Reshaping a minibinder against a bacterial ferredoxin

The binder covers a surface of bacterial ferredoxin formed by an acidic loop and neighbouring helices, where isoleucine, proline, valine and tyrosine lie among the charged groups.

Target sequence: MAYVVTEICVDCKYTSCAAVCPVEAFHEAPDTLYIDPDTCIDCNACQYECPIDAIFPDYDVPEKHKPSIEVNAKEANKFPVIVTTKPPLKGAKCSDPSK

Starting sequence of the 86-residue helical minibinder: GFESIEEIAQFVSERIKEAEPKNDEEFWEALRKAMREGEKAIAELLKGAKAKEKSKAIKEMYDNLPKEIREAIPEVVKRRRAKKQG

In silico complex, binder last:
């Protein structure tokens, strides 16, 4: 069981979730973040931190976002670990209404 | 119930030790289970608090775990990653 970053994060890429992860489970892709499910310790800190509700425990991922479970597992280790806060991307595809 | 983050951290550490994990996989599963229990305790202790206060409290609980547990975690991660390479 692990937490999952869904495609809601794509092009928004808020990173405060990575900064609170005690085990450094977050990996930074160019336009999104991924959680390594083998590293995640189920503490829920990241879900509390995400301003756009992009992060869910794998048992509570909305149906249309369920493919993200496997995507995080396959993709996370292809990218470097991120542990610090960076400015969000807020790109054109970011669905965050506050952008 | 618990009255401080430090009490919850002590509770989490005792749950991990009670599991008597014999290898990295058992340690990781004991840690996950204990962290889920700790998060529930924090949510109850800080019932009504804002999300950022709860996330900060979870980080504080983790930082208050015994040093031997906190130092074991990155070593287990390293060994798990090495297995993926081999």

All structures here are computer models, and every effect on binding is predicted from them rather than measured. Each variant is built on, and compared with, the best design so far, called the incumbent. Swaps are always in the binder, and residues belong to the binder unless marked as the target's.

Problem: What does K54I+I73V do?

Solution: Predicted binding is about the same, so the starting design stays. In helix 3, Ile54 rests against target Tyr48 as lysine did, suggesting that this contact needs no charge. In helix 4, Val73 settles against target Val23, which isoleucine only grazed.

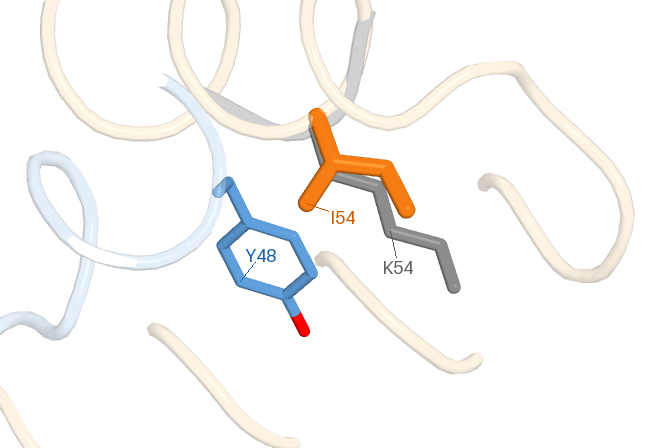
K54I beside target Tyr48, with the old side chain gray, the new one orange and the target blue. Only one of the repeated predictions is pictured each time, with dashes for its possible hydrogen bonds; the text follows the consensus of the predictions, so the two can differ.

Problem: How does R36L+K84L fare?

Solution: It is predicted to weaken binding greatly. Arg36 in helix 2 forms a salt bridge with target Asp42, and Lys84 in helix 4 pairs with target Asp36 and Asp38. Leucine can make none of these bridges, a plausible cause, though the variant cannot be placed reliably on the target.

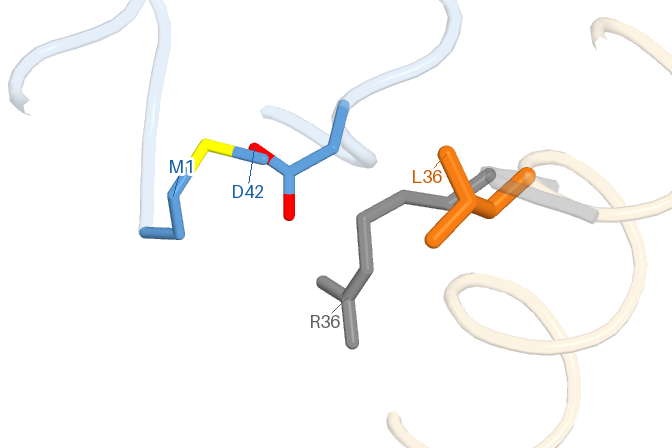
R36L with target Met1 and Asp42.

Problem: What follows from R32Y+A51L?

Solution: It is a far poorer predicted binder. Arg32 in helix 2 hydrogen bonds to the backbone of target Pro37 and Cys40, whereas tyrosine simply lies against target Ile41 and Asp42. Leu51 in helix 3 keeps alanine's contact with target Tyr48, but Leu31 loses target Ile41. Either swap could be responsible.

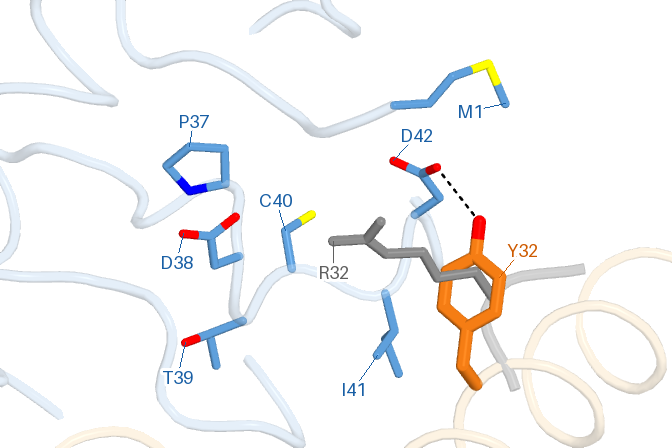
R32Y with target Met1 and Pro37 through Asp42.

Problem: Does S55A+K84R change anything?

Solution: Expected affinity is essentially level, and the incumbent remains. Ala55 in helix 3 still touches target Ala45 and Glu49 but lacks serine's hydrogen bond to the latter. Arg84 preserves the bridges to target Asp36 and Asp38, so either positive side chain seems to serve.

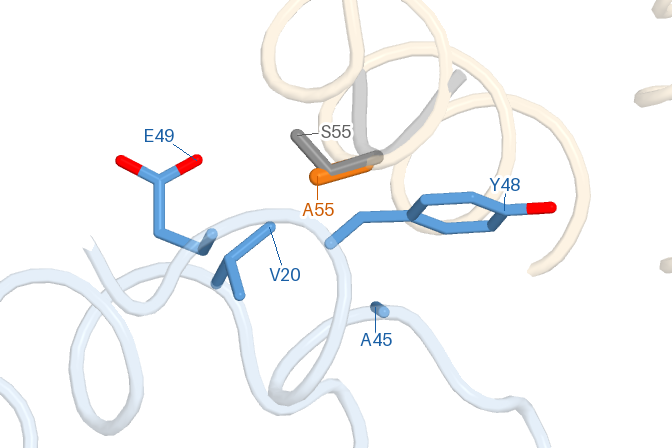
S55A among target Val20, Ala45, Tyr48 and Glu49.

Problem: What happens with L31R+A51V?

Solution: The pair is expected to reduce affinity sharply. Leu31 in helix 2 normally meets target Ile41, and Ala51 meets target Tyr48. A charge at the first nonpolar contact or a branched side chain at the second may fit badly, but no dependable model of the complex emerges.

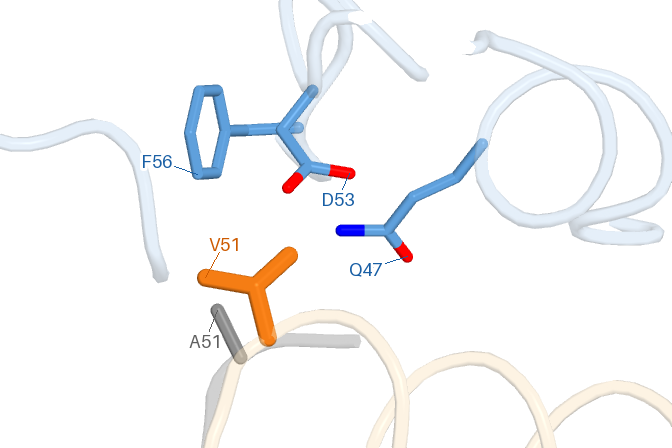
A51V near target Gln47, Asp53 and Phe56, with the old binder laid onto the new pose.

Problem: How does E39R+I73V compare?

Solution: It is predicted to diminish binding severely. Glu39 in helix 2 hydrogen bonds to target Asn44 and Tyr48. Arginine instead pairs with target Asp42 and Asp58, and the binder shifts, with Val73 now against target Pro22. Since I73V was tolerated earlier, the charge reversal is the likelier cause.

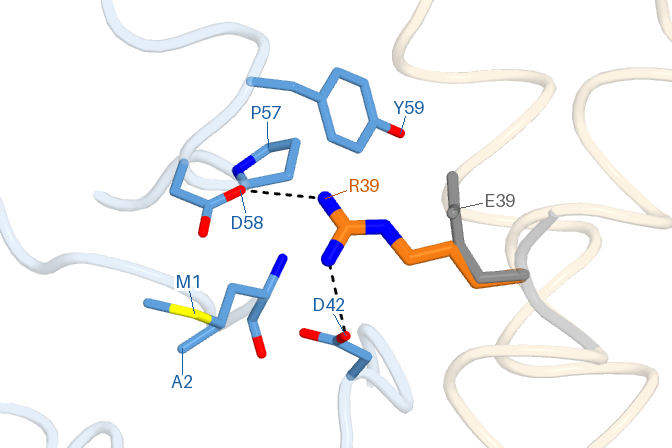
E39R near target Asp42, Asp58 and Tyr59, with the old binder superimposed on the new pose.

Problem: What comes of M35W+A51R?

Solution: Predicted binding is much weaker. Met35 in helix 2 lies on target Ile41, and Ala51 on target Tyr48. Both replacements are bulkier and may crowd the interface, although the new arrangement is too uncertain to confirm this.

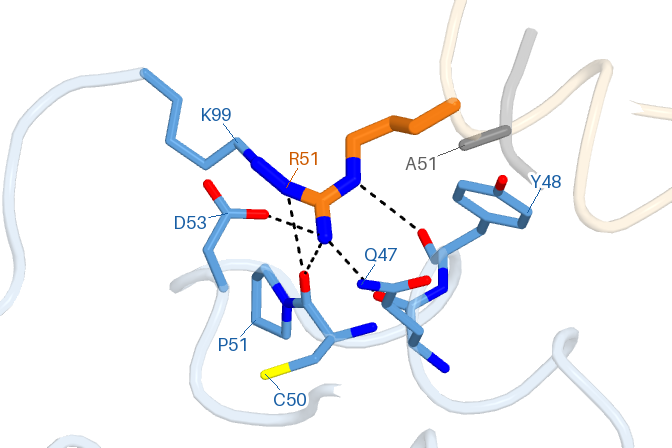
A51R with nearby target residues including Gln47, Tyr48 and Asp53.

Problem: What is the effect of E39Q+A51L+R80Y?

Solution: This is a much poorer predicted binder, with no trustworthy placement. Glutamine keeps roughly the shape of Glu39 but removes the charge beside target Asn44 and Tyr48, while Leu51 adds bulk. In helix 4, tyrosine cannot reproduce the salt bridge from Arg80 to target Asp38. The three effects cannot be separated.

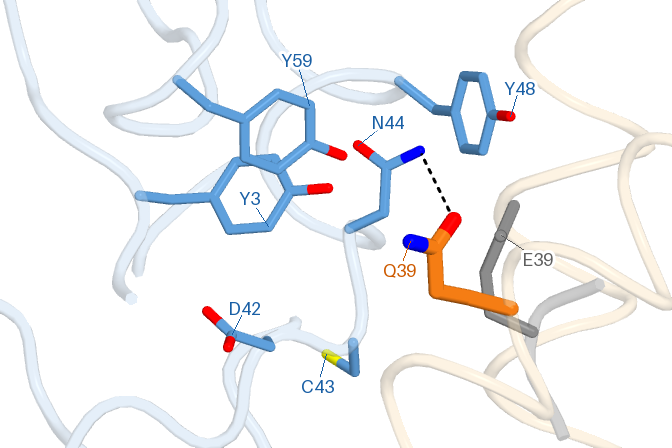
E39Q with target Asp42, Cys43, Asn44 and Tyr48 among its neighbours.

Problem: And E39M+A51S?

Solution: Expected affinity falls steeply. Methionine cannot replace glutamate's hydrogen bonds to target Asn44 and Tyr48, and serine puts a hydroxyl where alanine met that tyrosine. The missing bonds are a reasonable suspect, but the modelled complex is unreliable.

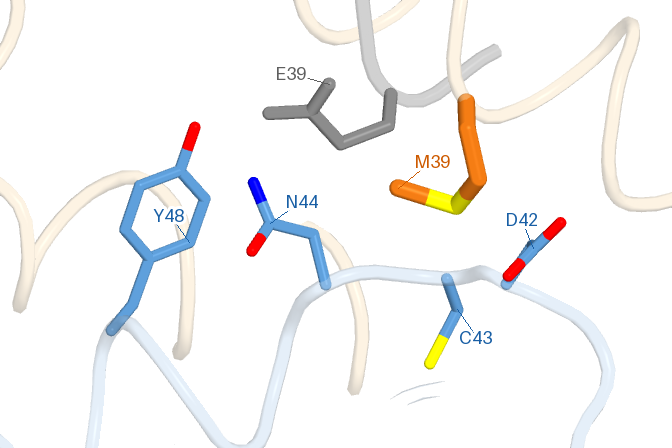
E39M beside target Asp42, Cys43, Asn44 and Tyr48.

Problem: Where does S13A+E25D leave the design?

Solution: Predicted binding hardly moves, and neither swap is kept. Position 13 in helix 1 and position 25 in helix 2 make no consistent contact with the target before or after.

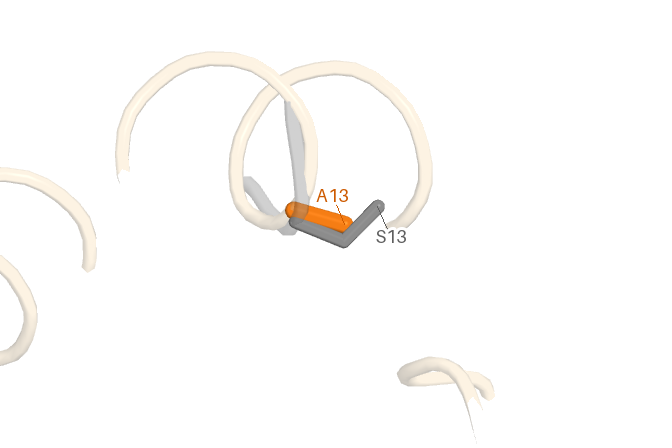
S13A, with no target residue close enough to draw.

Problem: What does R36M+R80L bring?

Solution: It is predicted to weaken binding. Met36 still touches target Met1 and Asp42 but forms no salt bridge, and Leu80 gives up both the bridge and the backbone hydrogen bond to target Asp38. Arg32 trades its backbone bonds for a bridge to target Asp42, apparently too little compensation on this acidic loop.

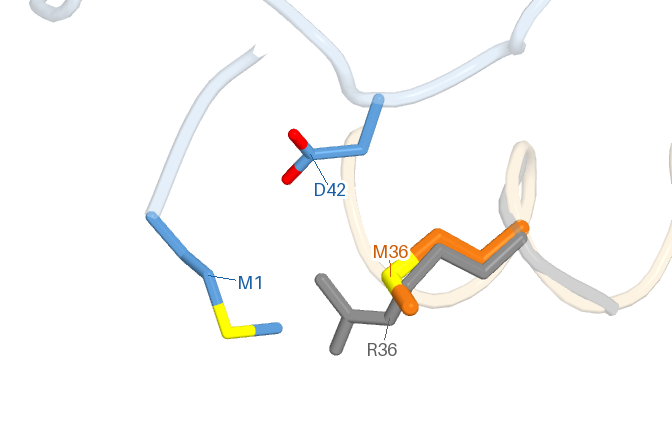
R36M next to target Met1 and Asp42.

Problem: How does E39L+Y62F turn out?

Solution: It is expected to reduce affinity greatly. Leu39 retains only the contact with target Cys43, losing both hydrogen bonds. In helix 3, Tyr62 spans target Pro22, Val23 and Ile41, while phenylalanine reaches just the proline. Arg36 also loses its bridge to target Asp42, so several losses may contribute.

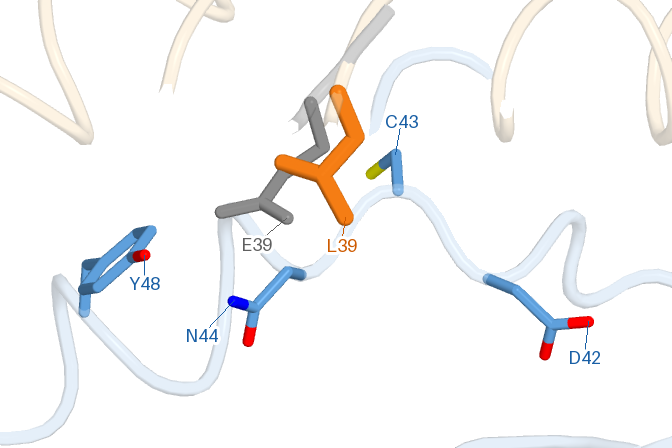
E39L with target Asp42, Cys43, Asn44 and Tyr48.

Problem: What about L31F+A51L+R81Q?

Solution: The variant is a poorer predicted binder. Phe31 stays on target Ile41, and Gln81 in helix 4 gains a hydrogen bond to target Thr39, which arginine only brushed. However, the binder shifts: position 51 moves from target Tyr48 to target Asp53 and Phe56, while Trp28 and Met35 leave target Ile41. Uncovering that nonpolar side chain may outweigh the new bond.

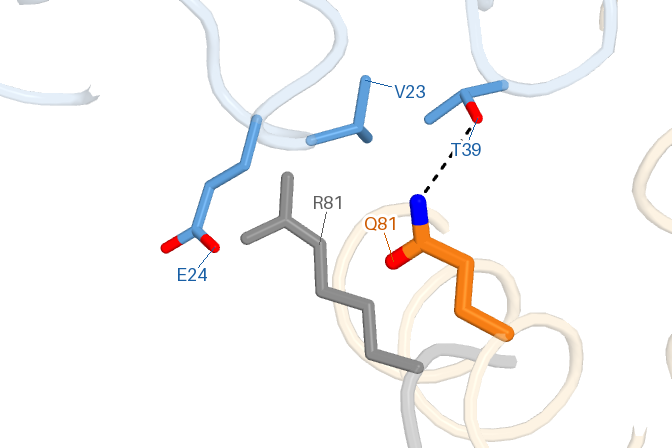
R81Q near target Val23, Glu24 and Thr39, with the old binder overlaid on the new pose.

Problem: What results from A51G+V77I+R81K?

Solution: It is predicted to strengthen binding and becomes the incumbent. In helix 4, the larger Ile77 rests on target Val23 and Thr39, where valine scarcely reached the threonine. Lys81 replaces arginine's glancing contacts with a salt bridge to target Asp36 and a hydrogen bond to target Thr39. Gly51 largely lets go of target Tyr48, and Arg32 exchanges its backbone bonds for a bridge to target Asp42. A closer fit of helix 4 may explain the gain, though no swap is tested alone.

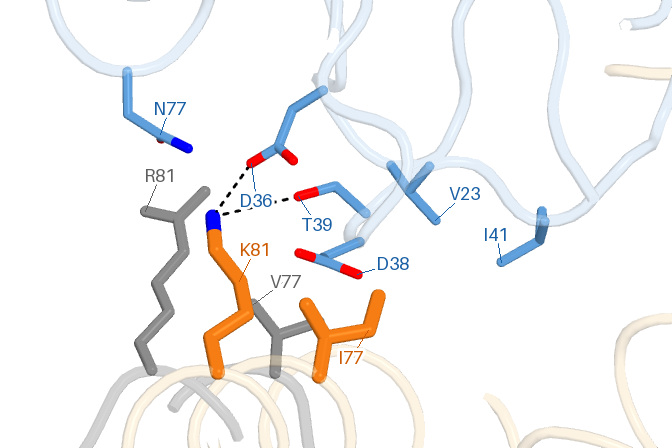
R81K+V77I near target Val23, Asp36, Asp38 and Thr39, with the old binder laid onto the new pose.

Problem: How does W28Y+L31H perform?

Solution: Expected affinity is about unchanged, so it is set aside. Trp28 in helix 2 lies across target Asp38 through Ile41, whereas tyrosine hydrogen bonds to the backbone of target Pro37 and Cys40. His31 keeps little of leucine's contact with target Ile41. New polar bonds may offset the lost packing.

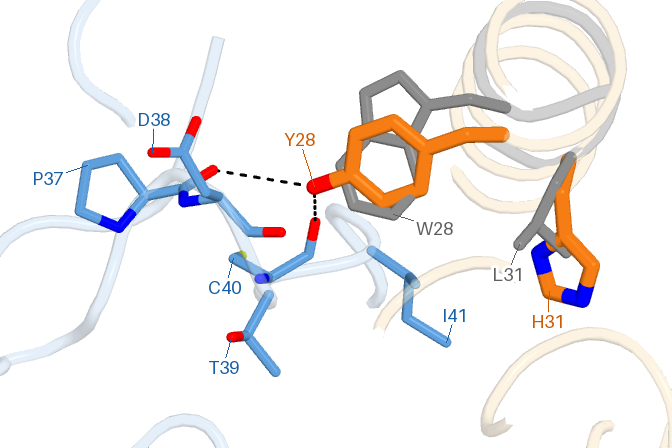
W28Y+L31H along target Pro37 through Ile41.

Problem: What does W28M+E44R do?

Solution: It is expected to enhance affinity, and both swaps carry forward. Met28 only skims the loop that tryptophan covered, and position 44 in helix 2 has no lasting target contact either way. Arg32 regains its backbone bonds to target Pro37 and Cys40 while releasing target Met1 and Asp42, and Arg80 bonds to the backbone of target Asp38. A slimmer residue 28 might make room for this, or added positive charge might suit the acidic target.

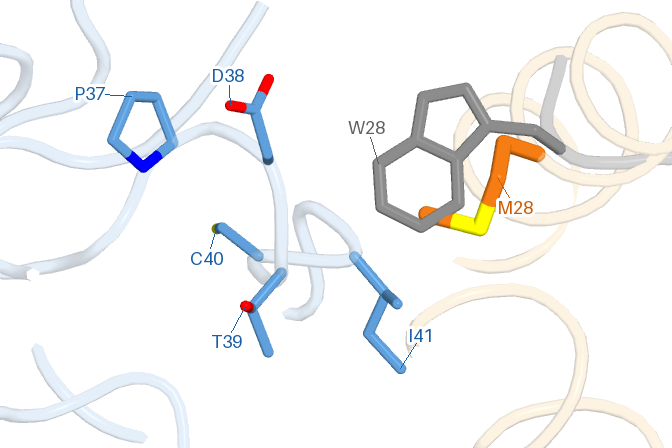
W28M beside target Pro37 through Ile41.

Problem: What happens with F2P+D63F?

Solution: The pair is predicted to boost binding, giving a new incumbent. Position 2, in a loop, makes no stable target contact with either residue. Phe63 in helix 3 just brushes target Pro22, which aspartate did not engage, and Lys59 gains a hydrogen bond to the backbone of target Ala19. These small contact changes do not clearly explain the gain.

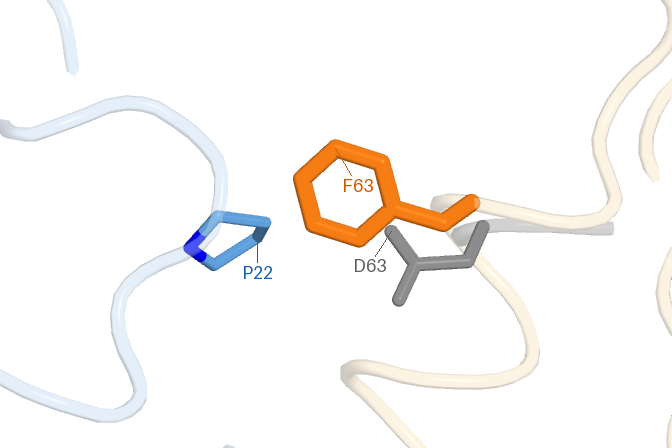
D63F near target Pro22.

Problem: How does E39K+F63L fare?

Solution: It is predicted to diminish binding greatly. Lys39 abandons target Asn44 and Tyr48 for bonds to target Tyr3 and Asp42. Leu63 loses the light touch on target Pro22, and Lys81 loses its bridge to target Asp36. As with arginine at position 39, a new salt bridge seems a poor substitute for glutamate's hydrogen bonds.

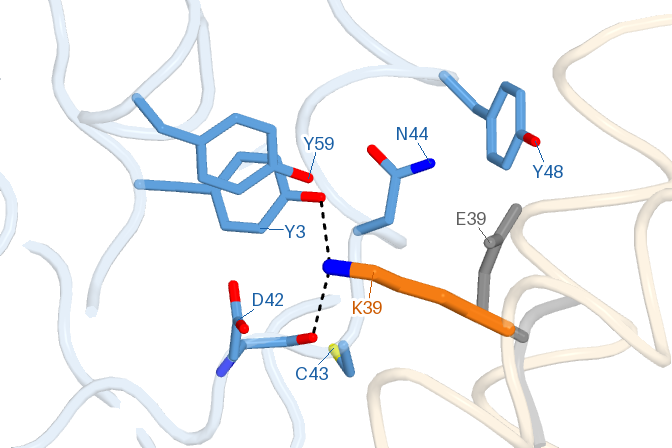
E39K with target residues including Tyr3, Asp42, Asn44 and Tyr48.

Problem: What is the effect of E3K+F11M?

Solution: Predicted binding is much the same, and the incumbent holds. Neither loop position 3 nor position 11 in helix 1 engages the target steadily, before or after. Extra positive charge therefore does not seem to help everywhere.

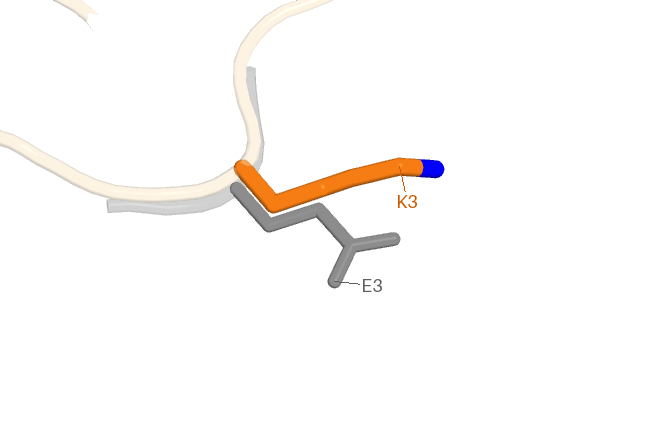
E3K, with no target residue near enough to show.

The best design overall carries F2P+W28M+E44R+A51G+D63F+V77I+R81K. It is a far better predicted binder than the start, and its interface is modelled with confidence.

Final sequence: GPESIEEIAQFVSERIKEAEPKNDEEFMEALRKAMREGEKAIARLLKGAKGKEKSKAIKEMYFNLPKEIREAIPEVIKRRKAKKQG

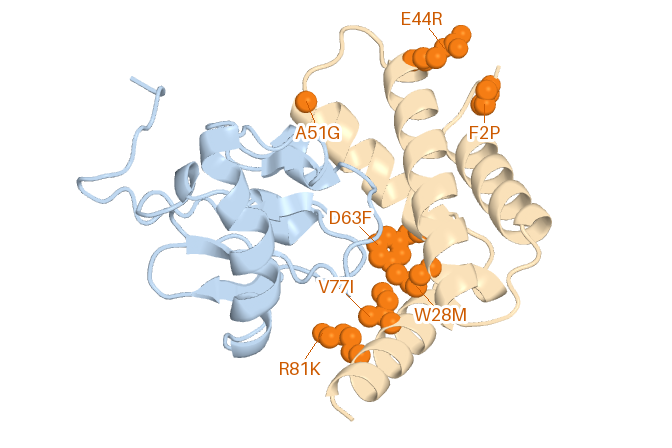
The final complex, with the target pale blue, the binder pale orange and the side chains that differ from the start as orange spheres.

For this target, the predictions favor a nonpolar centre bordered by well-placed charges. Leu31, Met35 and Tyr62 cover target Ile41, Ile58 lies on target Cys43, Ala45 and Tyr48, and Ile77 reaches target Val23 and Thr39. Positive side chains at 36, 81 and 84 pair with target Asp42, Asp36 and Asp38, respectively, while Arg32 and Arg80 hydrogen bond to the backbone of the same loop.

Position 39 appears to need glutamate, despite the target's acidity: every variant replacing it is a far poorer predicted binder, though each also carries other swaps. Alanine or glycine looks safest at 51, with the same caveat, while positions 28, 54 and 55 allow some variation. The predictions argue against exchanging the basic residues along the acidic loop for nonpolar ones, adding charge or much bulk over target Ile41, and giving up the hydrogen bonds to target Asn44 and Tyr48.